Fitting a nanobody to a DUF952 domain-containing protein

A surface that mixes oily side chains with acidic ones poses a problem of chemistry: a binder has to cover the oily parts without stranding the nearby charges away from water. The site considered here, on a DUF952 domain-containing protein from sordariomyceta, is such a surface, with leucines and phenylalanines lying among aspartates and glutamates. All structures and binding effects described here are computed, and none has been measured.

The target sequence is: MTSSHPPMPPYIYKILPSAPESPMPAALAASDLDRADGFIHTSTASVIPTTSRLFFSAAPALWILKLSTTALARDGARCLWEGPQGCVHVYAADAGLVSLGAANVVDVMRFVRREEEPWEEVFGKEDARAWLVDA

The starting nanobody is: DVQLVESGGGLVQPGGSLRLSCAASGDRVHFFLMGWYRQAPGKQRELVATIIFEGVTNYADSVKGRFTISRDNAKNTVYLQMNSLRPEDTAVYYCNAKTFDRFFGFQEYWGQGTLVTVSS

Residues are numbered sequentially along each chain, without an antibody numbering scheme. The nanobody meets the target through its three binding loops, CDR1, CDR2 and CDR3. Each step makes one or more swaps in the parent, meaning the best design so far, and is judged against it.

The first step changes histidine 30 to arginine in CDR1, and is predicted to improve binding. The histidine rests against the target's Leu33 and Ala36 and forms a hydrogen bond with its Asp37. Arginine stays against Ala36, adds a hydrogen bond to that residue's backbone and makes a salt bridge with Asp37. A long, reliably positive side chain probably suits this acidic spot better than a short, mostly neutral one. Arg30 is carried forward.

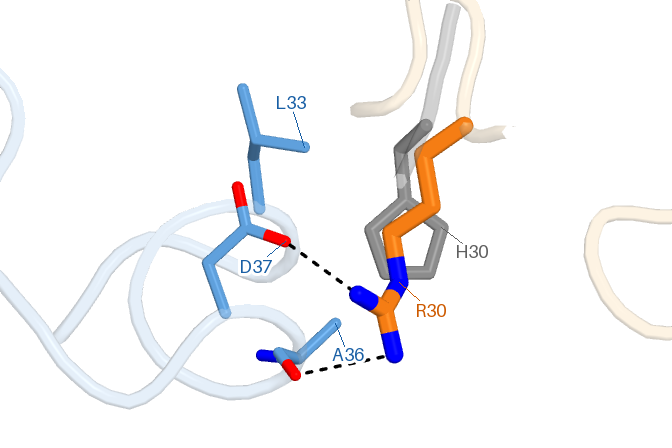
Histidine 30 to arginine beside the target's Leu33, Ala36 and Asp37, with the old side chain in gray, the new one in orange and target residues in blue. In every panel, a dashed line is a polar contact in that particular model; the discussion ignores those that don't recur across predictions.

Next, leucine 33 to threonine in CDR1 is paired with glycine 105 to aspartate in CDR3. The variant is predicted to bind far worse, and the model cannot place it on the target with confidence. In the parent, the binder's Leu33 lies against the target's Phe55, while Gly105 only grazes the target's Pro84. Both swaps bring polar groups toward nonpolar surface, and losing glycine may also strain the loop, so either could be responsible. The parent stays.

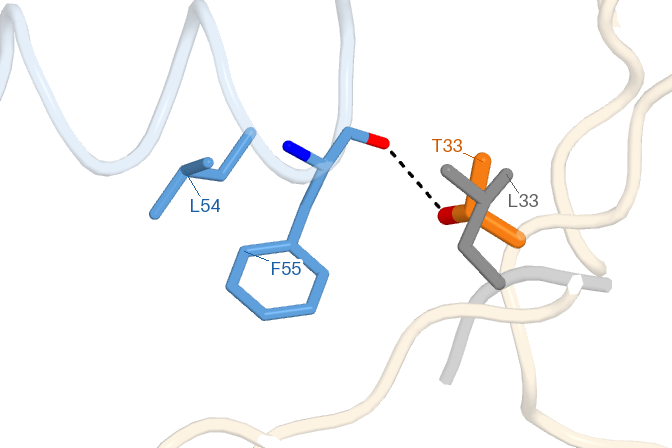
Leucine 33 to threonine, shown with the target's Leu54 and Phe55.

Changing glutamate 54 to aspartate in CDR2 is expected to enhance affinity. The glutamate sits against the target's Ser31 and Asp32 and forms hydrogen bonds with the backbone of its Asp32 and Leu33. Aspartate keeps all of this except the bond to Leu33, and its negative charge is still close to that of Asp32. The contacts do not explain the gain, though a shorter side chain may lose less freedom on binding. Asp54 joins the parent.

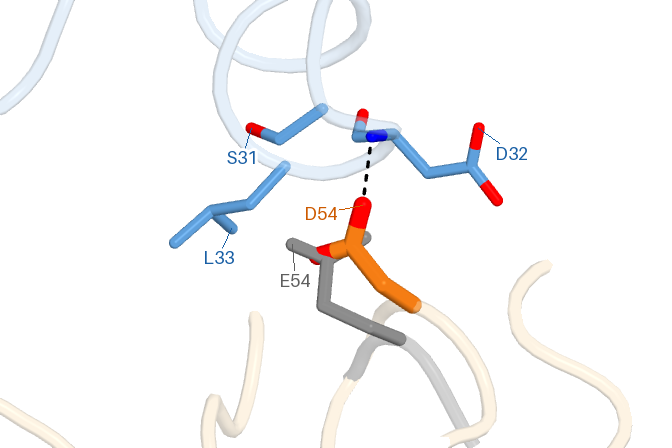
Glutamate 54 to aspartate, shown with the target's Ser31, Asp32 and Leu33.

Phenylalanine 32 to asparagine, in CDR1, is predicted to impair binding severely. The ring normally nestles among the target's Leu33, Phe55 and Phe56, and the variant has no dependable binding position. A small polar amide is likely a poor substitute for a broad ring in so hydrophobic a setting. Phe32 is retained.

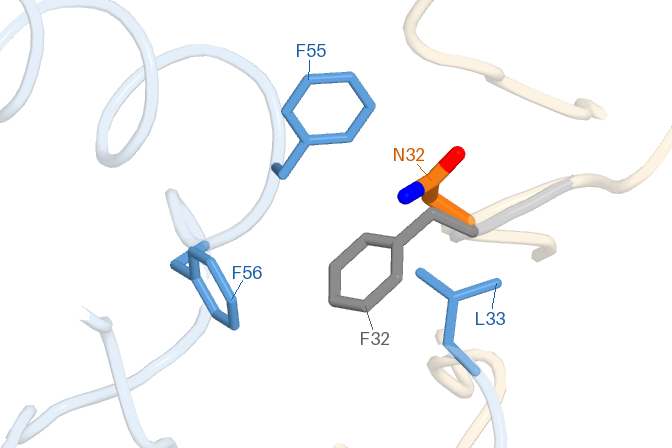
Phenylalanine 32 to asparagine, overlaid on the parent's pose, with the target's Leu33, Phe55 and Phe56.

In CDR3, swapping phenylalanine 100 to aspartate is expected to reduce affinity sharply. The parent's ring covers the target's Phe55 and Pro84; with aspartate, the placement of the nanobody becomes uncertain. Neither target side chain can repay a carboxylate for the water it would shed, which is a plausible reason for the loss. The swap is dropped.

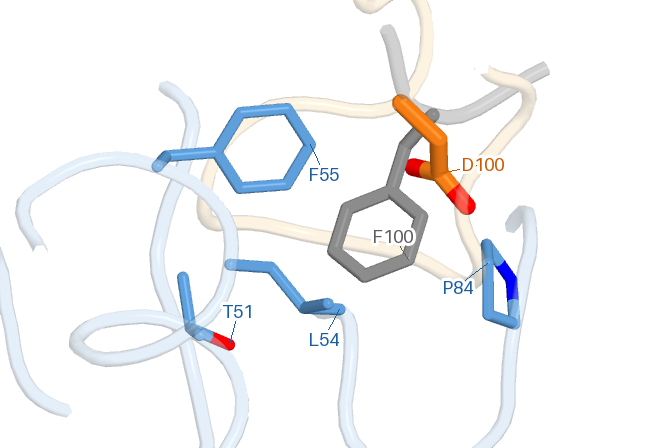
Phenylalanine 100 to aspartate, overlaid on the parent's pose, with the target's Thr51, Leu54, Phe55 and Pro84.

The following step combines arginine 30 to leucine with phenylalanine 32 to leucine, both in CDR1. This design is predicted to bind much worse, and no reliable complex emerges. Leucine at 30 can make neither the salt bridge to the target's Asp37 nor the side-chain hydrogen bond to its Ala36 backbone. Leucine at 32 is still hydrophobic, but offers the target's Leu33, Phe55 and Phe56 less surface than a ring. The two effects cannot be separated, and neither swap is kept.

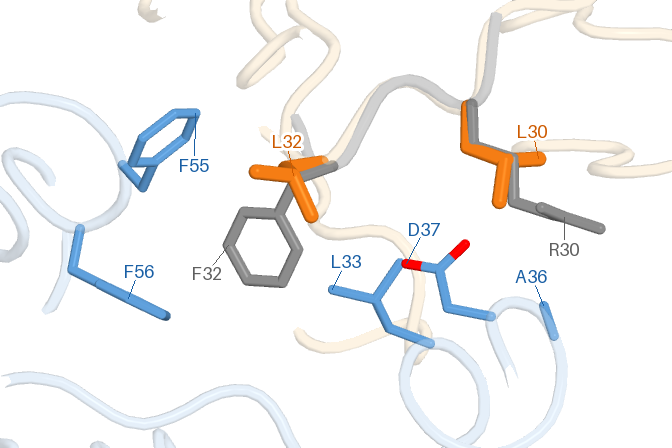
Arginine 30 to leucine and phenylalanine 32 to leucine, shown with the target's Leu33, Ala36, Asp37, Phe55 and Phe56.

Phenylalanine 53 to leucine, in CDR2, is predicted to impair binding heavily. The ring lies along a target helix, touching Asp32, Leu33 and Ala36, and the leucine variant cannot be positioned with any certainty. Since both side chains are nonpolar, the result suggests that the size or flat shape of the ring matters here. The parent is unchanged.

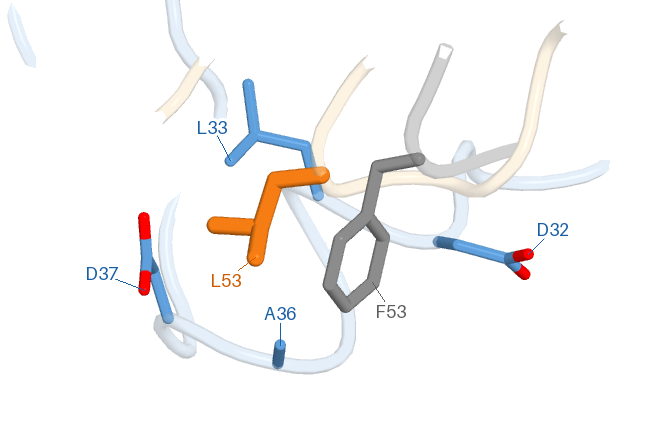
Phenylalanine 53 to leucine, shown with the target's Asp32, Leu33, Ala36 and Asp37.

Phenylalanine 32 to asparagine is then tried together with threonine 99 to serine in CDR3, and the pair is expected to reduce affinity greatly. The model finds no convincing arrangement of the two proteins. Thr99 only brushes the target's Phe55, whereas Phe32 sits against its Leu33, Phe55 and Phe56. Asparagine alone already gives a large predicted loss, so this step says little about serine. Both swaps are set aside.

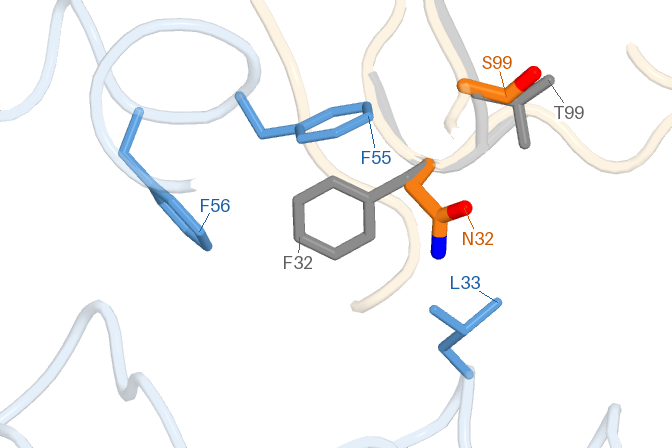
Phenylalanine 32 to asparagine and threonine 99 to serine, overlaid on the parent's pose, with the target's Leu33, Phe55 and Phe56.

With phenylalanine 32 to tyrosine and phenylalanine 53 to tyrosine, the nanobody is predicted to bind better. Tyr32 keeps the target's Leu33 and Phe55 as neighbors and now touches its His41 instead of Phe56. Tyr53 lies along the same helix residues as before. Elsewhere, the binder's Ile52 picks up the target's Phe56, and Arg30 settles against the target's Leu33 and Asp37. Neither hydroxyl makes a modelled hydrogen bond to the target, so the benefit may come from closer packing around the preserved rings. Both tyrosines enter the parent and share the credit.

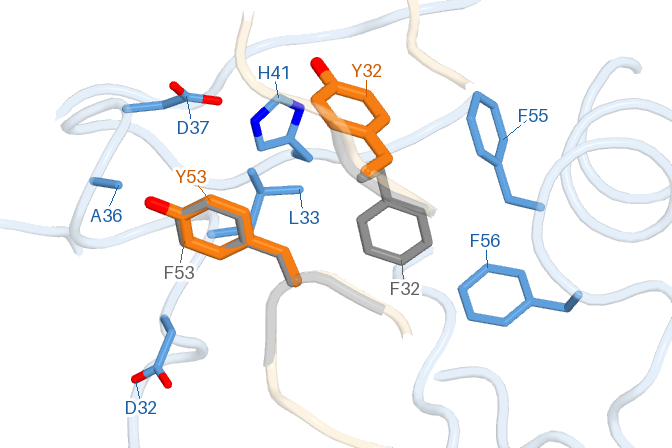
Phenylalanine 32 to tyrosine and phenylalanine 53 to tyrosine, shown with the target's Asp32, Leu33, Ala36, Asp37, His41, Phe55 and Phe56.

Swapping lysine 98 to alanine in CDR3 is predicted to impair binding drastically, leaving the complex poorly defined. Lysine lies against the target's Phe55 and donates a hydrogen bond to the backbone of its Leu54. Its hydrocarbon stem and polar tip appear well matched to a spot where an exposed backbone carbonyl adjoins a ring, and alanine is too short for either job. Lys98 stays.

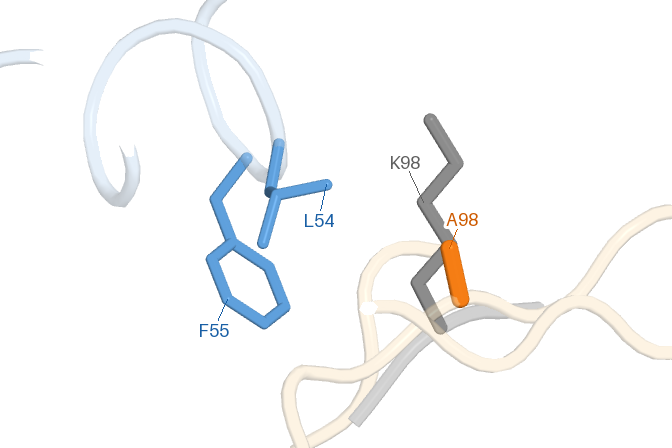
Lysine 98 to alanine, overlaid on the parent's pose, with the target's Leu54 and Phe55.

Phenylalanine 100 to leucine, also in CDR3, is expected to enhance affinity. The ring touches the target's Phe55 and Pro84, while leucine in this model keeps only Pro84, so added contact does not account for the gain. Taken with the aspartate result, it suggests that this position needs nonpolar character but can do without a ring. Leu100 is carried forward.

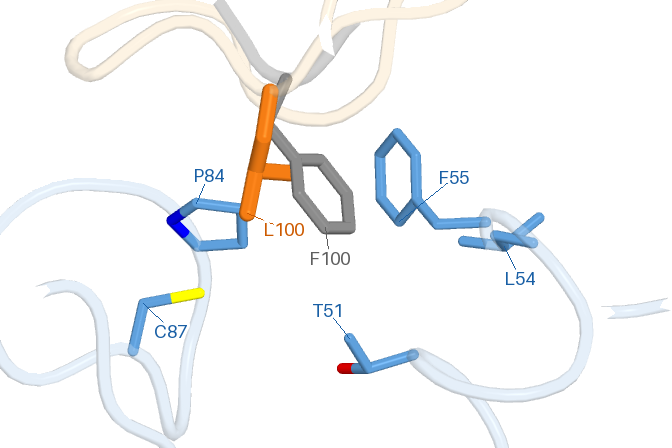
Phenylalanine 100 to leucine, shown with the target's Thr51, Leu54, Phe55, Pro84 and Cys87.

Leucine 33 to alanine in CDR1, made alongside threonine 50 to proline in CDR2, is predicted to improve binding. Alanine keeps only a light touch on the target's Phe55, where leucine sits firmly. Proline does the reverse, pressing against the target's Ala58, which threonine hardly reaches. The binder's Ile52 also loses contact with the target's Pro17. Proline may add useful packing or stiffen the loop, but neither swap is tested alone. Position 33 evidently need not be bulky in this combination, so size alone is unlikely to explain the earlier threonine variant. Both swaps are kept.

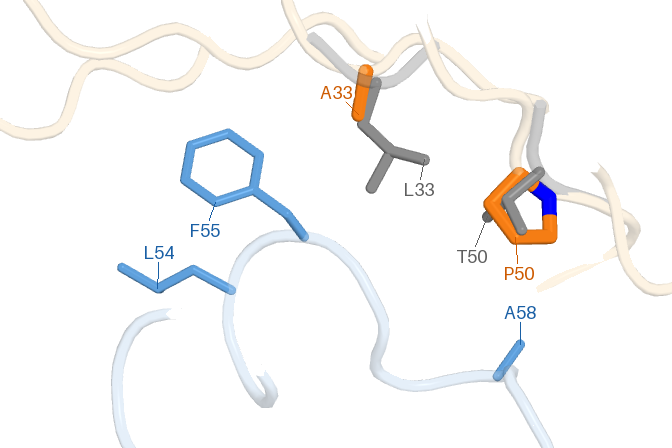
Leucine 33 to alanine and threonine 50 to proline, shown with the target's Leu54, Phe55 and Ala58.

Another step joins tyrosine 32 to asparagine with leucine 100 to aspartate. The result is predicted to bind far worse, with no trustworthy model of the complex. In the current parent both residues lie against the target's Phe55, and Tyr32 also touches its Leu33 and His41. Surrounding that phenylalanine with smaller, polar groups probably undoes much of the hydrophobic packing. The parent stands.

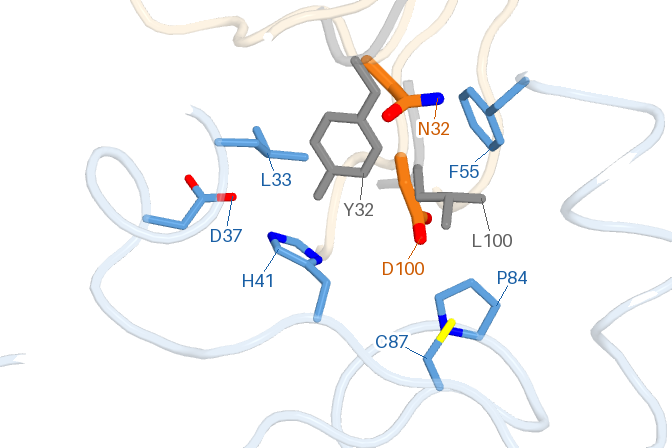
Tyrosine 32 to asparagine and leucine 100 to aspartate, overlaid on the parent's pose, with the target's Leu33, Asp37, His41, Phe55, Pro84 and Cys87.

On its own, tyrosine 32 to asparagine is expected to reduce affinity, though less steeply. Asparagine still touches the target's Phe55 but no longer reaches its Leu33 or His41, which again points to the value of a ring. The milder loss implies that Asp100 adds to the damage in the previous step. It also hints that this parent tolerates asparagine better than the earlier one. Tyr32 remains.

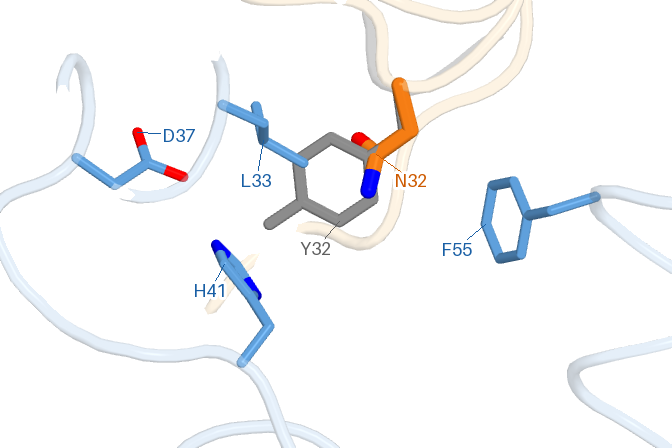
Tyrosine 32 to asparagine, shown with the target's Leu33, Asp37, His41 and Phe55.

Changing phenylalanine 106 to leucine in CDR3 is predicted to impair binding markedly. The ring spans the target's Leu54 and Phe55, and without it the nanobody's position is in doubt. Leucine may lack the reach or the flat face to cover both. The exchange that helps at position 100 thus does not transfer to another position near the same target residue, and Phe106 is retained.

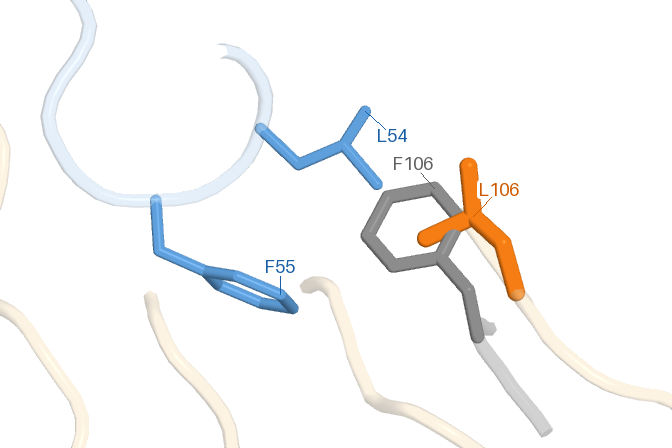
Phenylalanine 106 to leucine, shown with the target's Leu54 and Phe55.

Tyrosine 32 to asparagine combined with threonine 99 to serine is predicted to bind far worse. Asn32 again keeps only the target's Phe55, and Ser99 skims that ring just as threonine does, but the nanobody shifts on the target. The loss exceeds that from asparagine alone, so serine seems to add a cost in this setting. Its contacts do not show why; threonine's branched side chain may help hold CDR3 in shape. Neither swap is adopted.

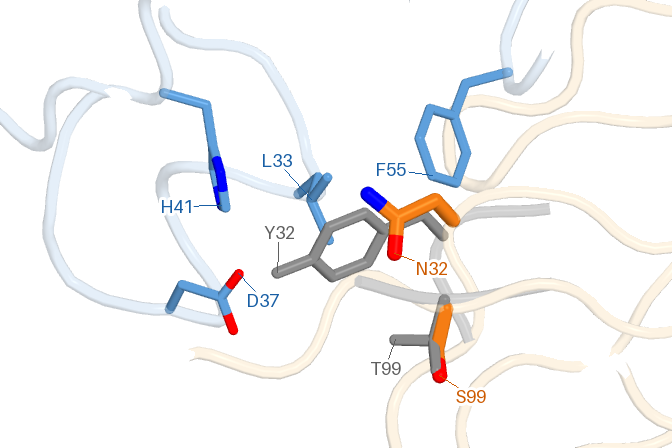
Tyrosine 32 to asparagine and threonine 99 to serine, shown with the target's Leu33, Asp37, His41 and Phe55.

The best design overall carries Arg30, Tyr32, Ala33, Pro50, Tyr53, Asp54 and Leu100. It is predicted to bind far better than the starting nanobody, and its interface is modelled with confidence.

Its sequence is: DVQLVESGGGLVQPGGSLRLSCAASGDRVRFYAMGWYRQAPGKQRELVAPIIYDGVTNYADSVKGRFTISRDNAKNTVYLQMNSLRPEDTAVYYCNAKTLDRFFGFQEYWGQGTLVTVSS

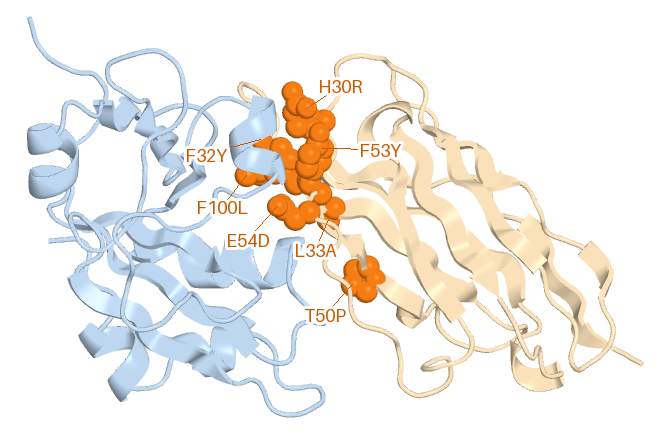
The whole final complex, with the target in pale blue, the nanobody in pale orange and the side chains that differ from the start as orange spheres.

The predictions favor a binder that encloses the target's Phe55 and its neighbors Leu33 and Leu54 with well-fitted, largely nonpolar surface. That means aromatic rings at binder positions 32, 53 and 106, with tyrosines favored as a pair at 32 and 53, and a nonpolar side chain at 100, where leucine is preferred to phenylalanine. Alanine at 33 and proline at 50 are likewise favored together.

Around this core, the predictions favor long, positive side chains: Arg30 for the target's Asp37 and Ala36 backbone, and Lys98 for its Leu54 backbone and Phe55. Aspartate is preferred to glutamate at binder position 54. The binder's Arg102 forms a salt bridge with the target's Glu82, and its Asp61 lies near the like-charged Glu115 of the target, but neither position is tested. The changes to avoid, on these predictions, are a small polar residue at 32, a negative charge at 100, leucine in place of the rings at 53 or 106, and cutting Lys98 back to alanine.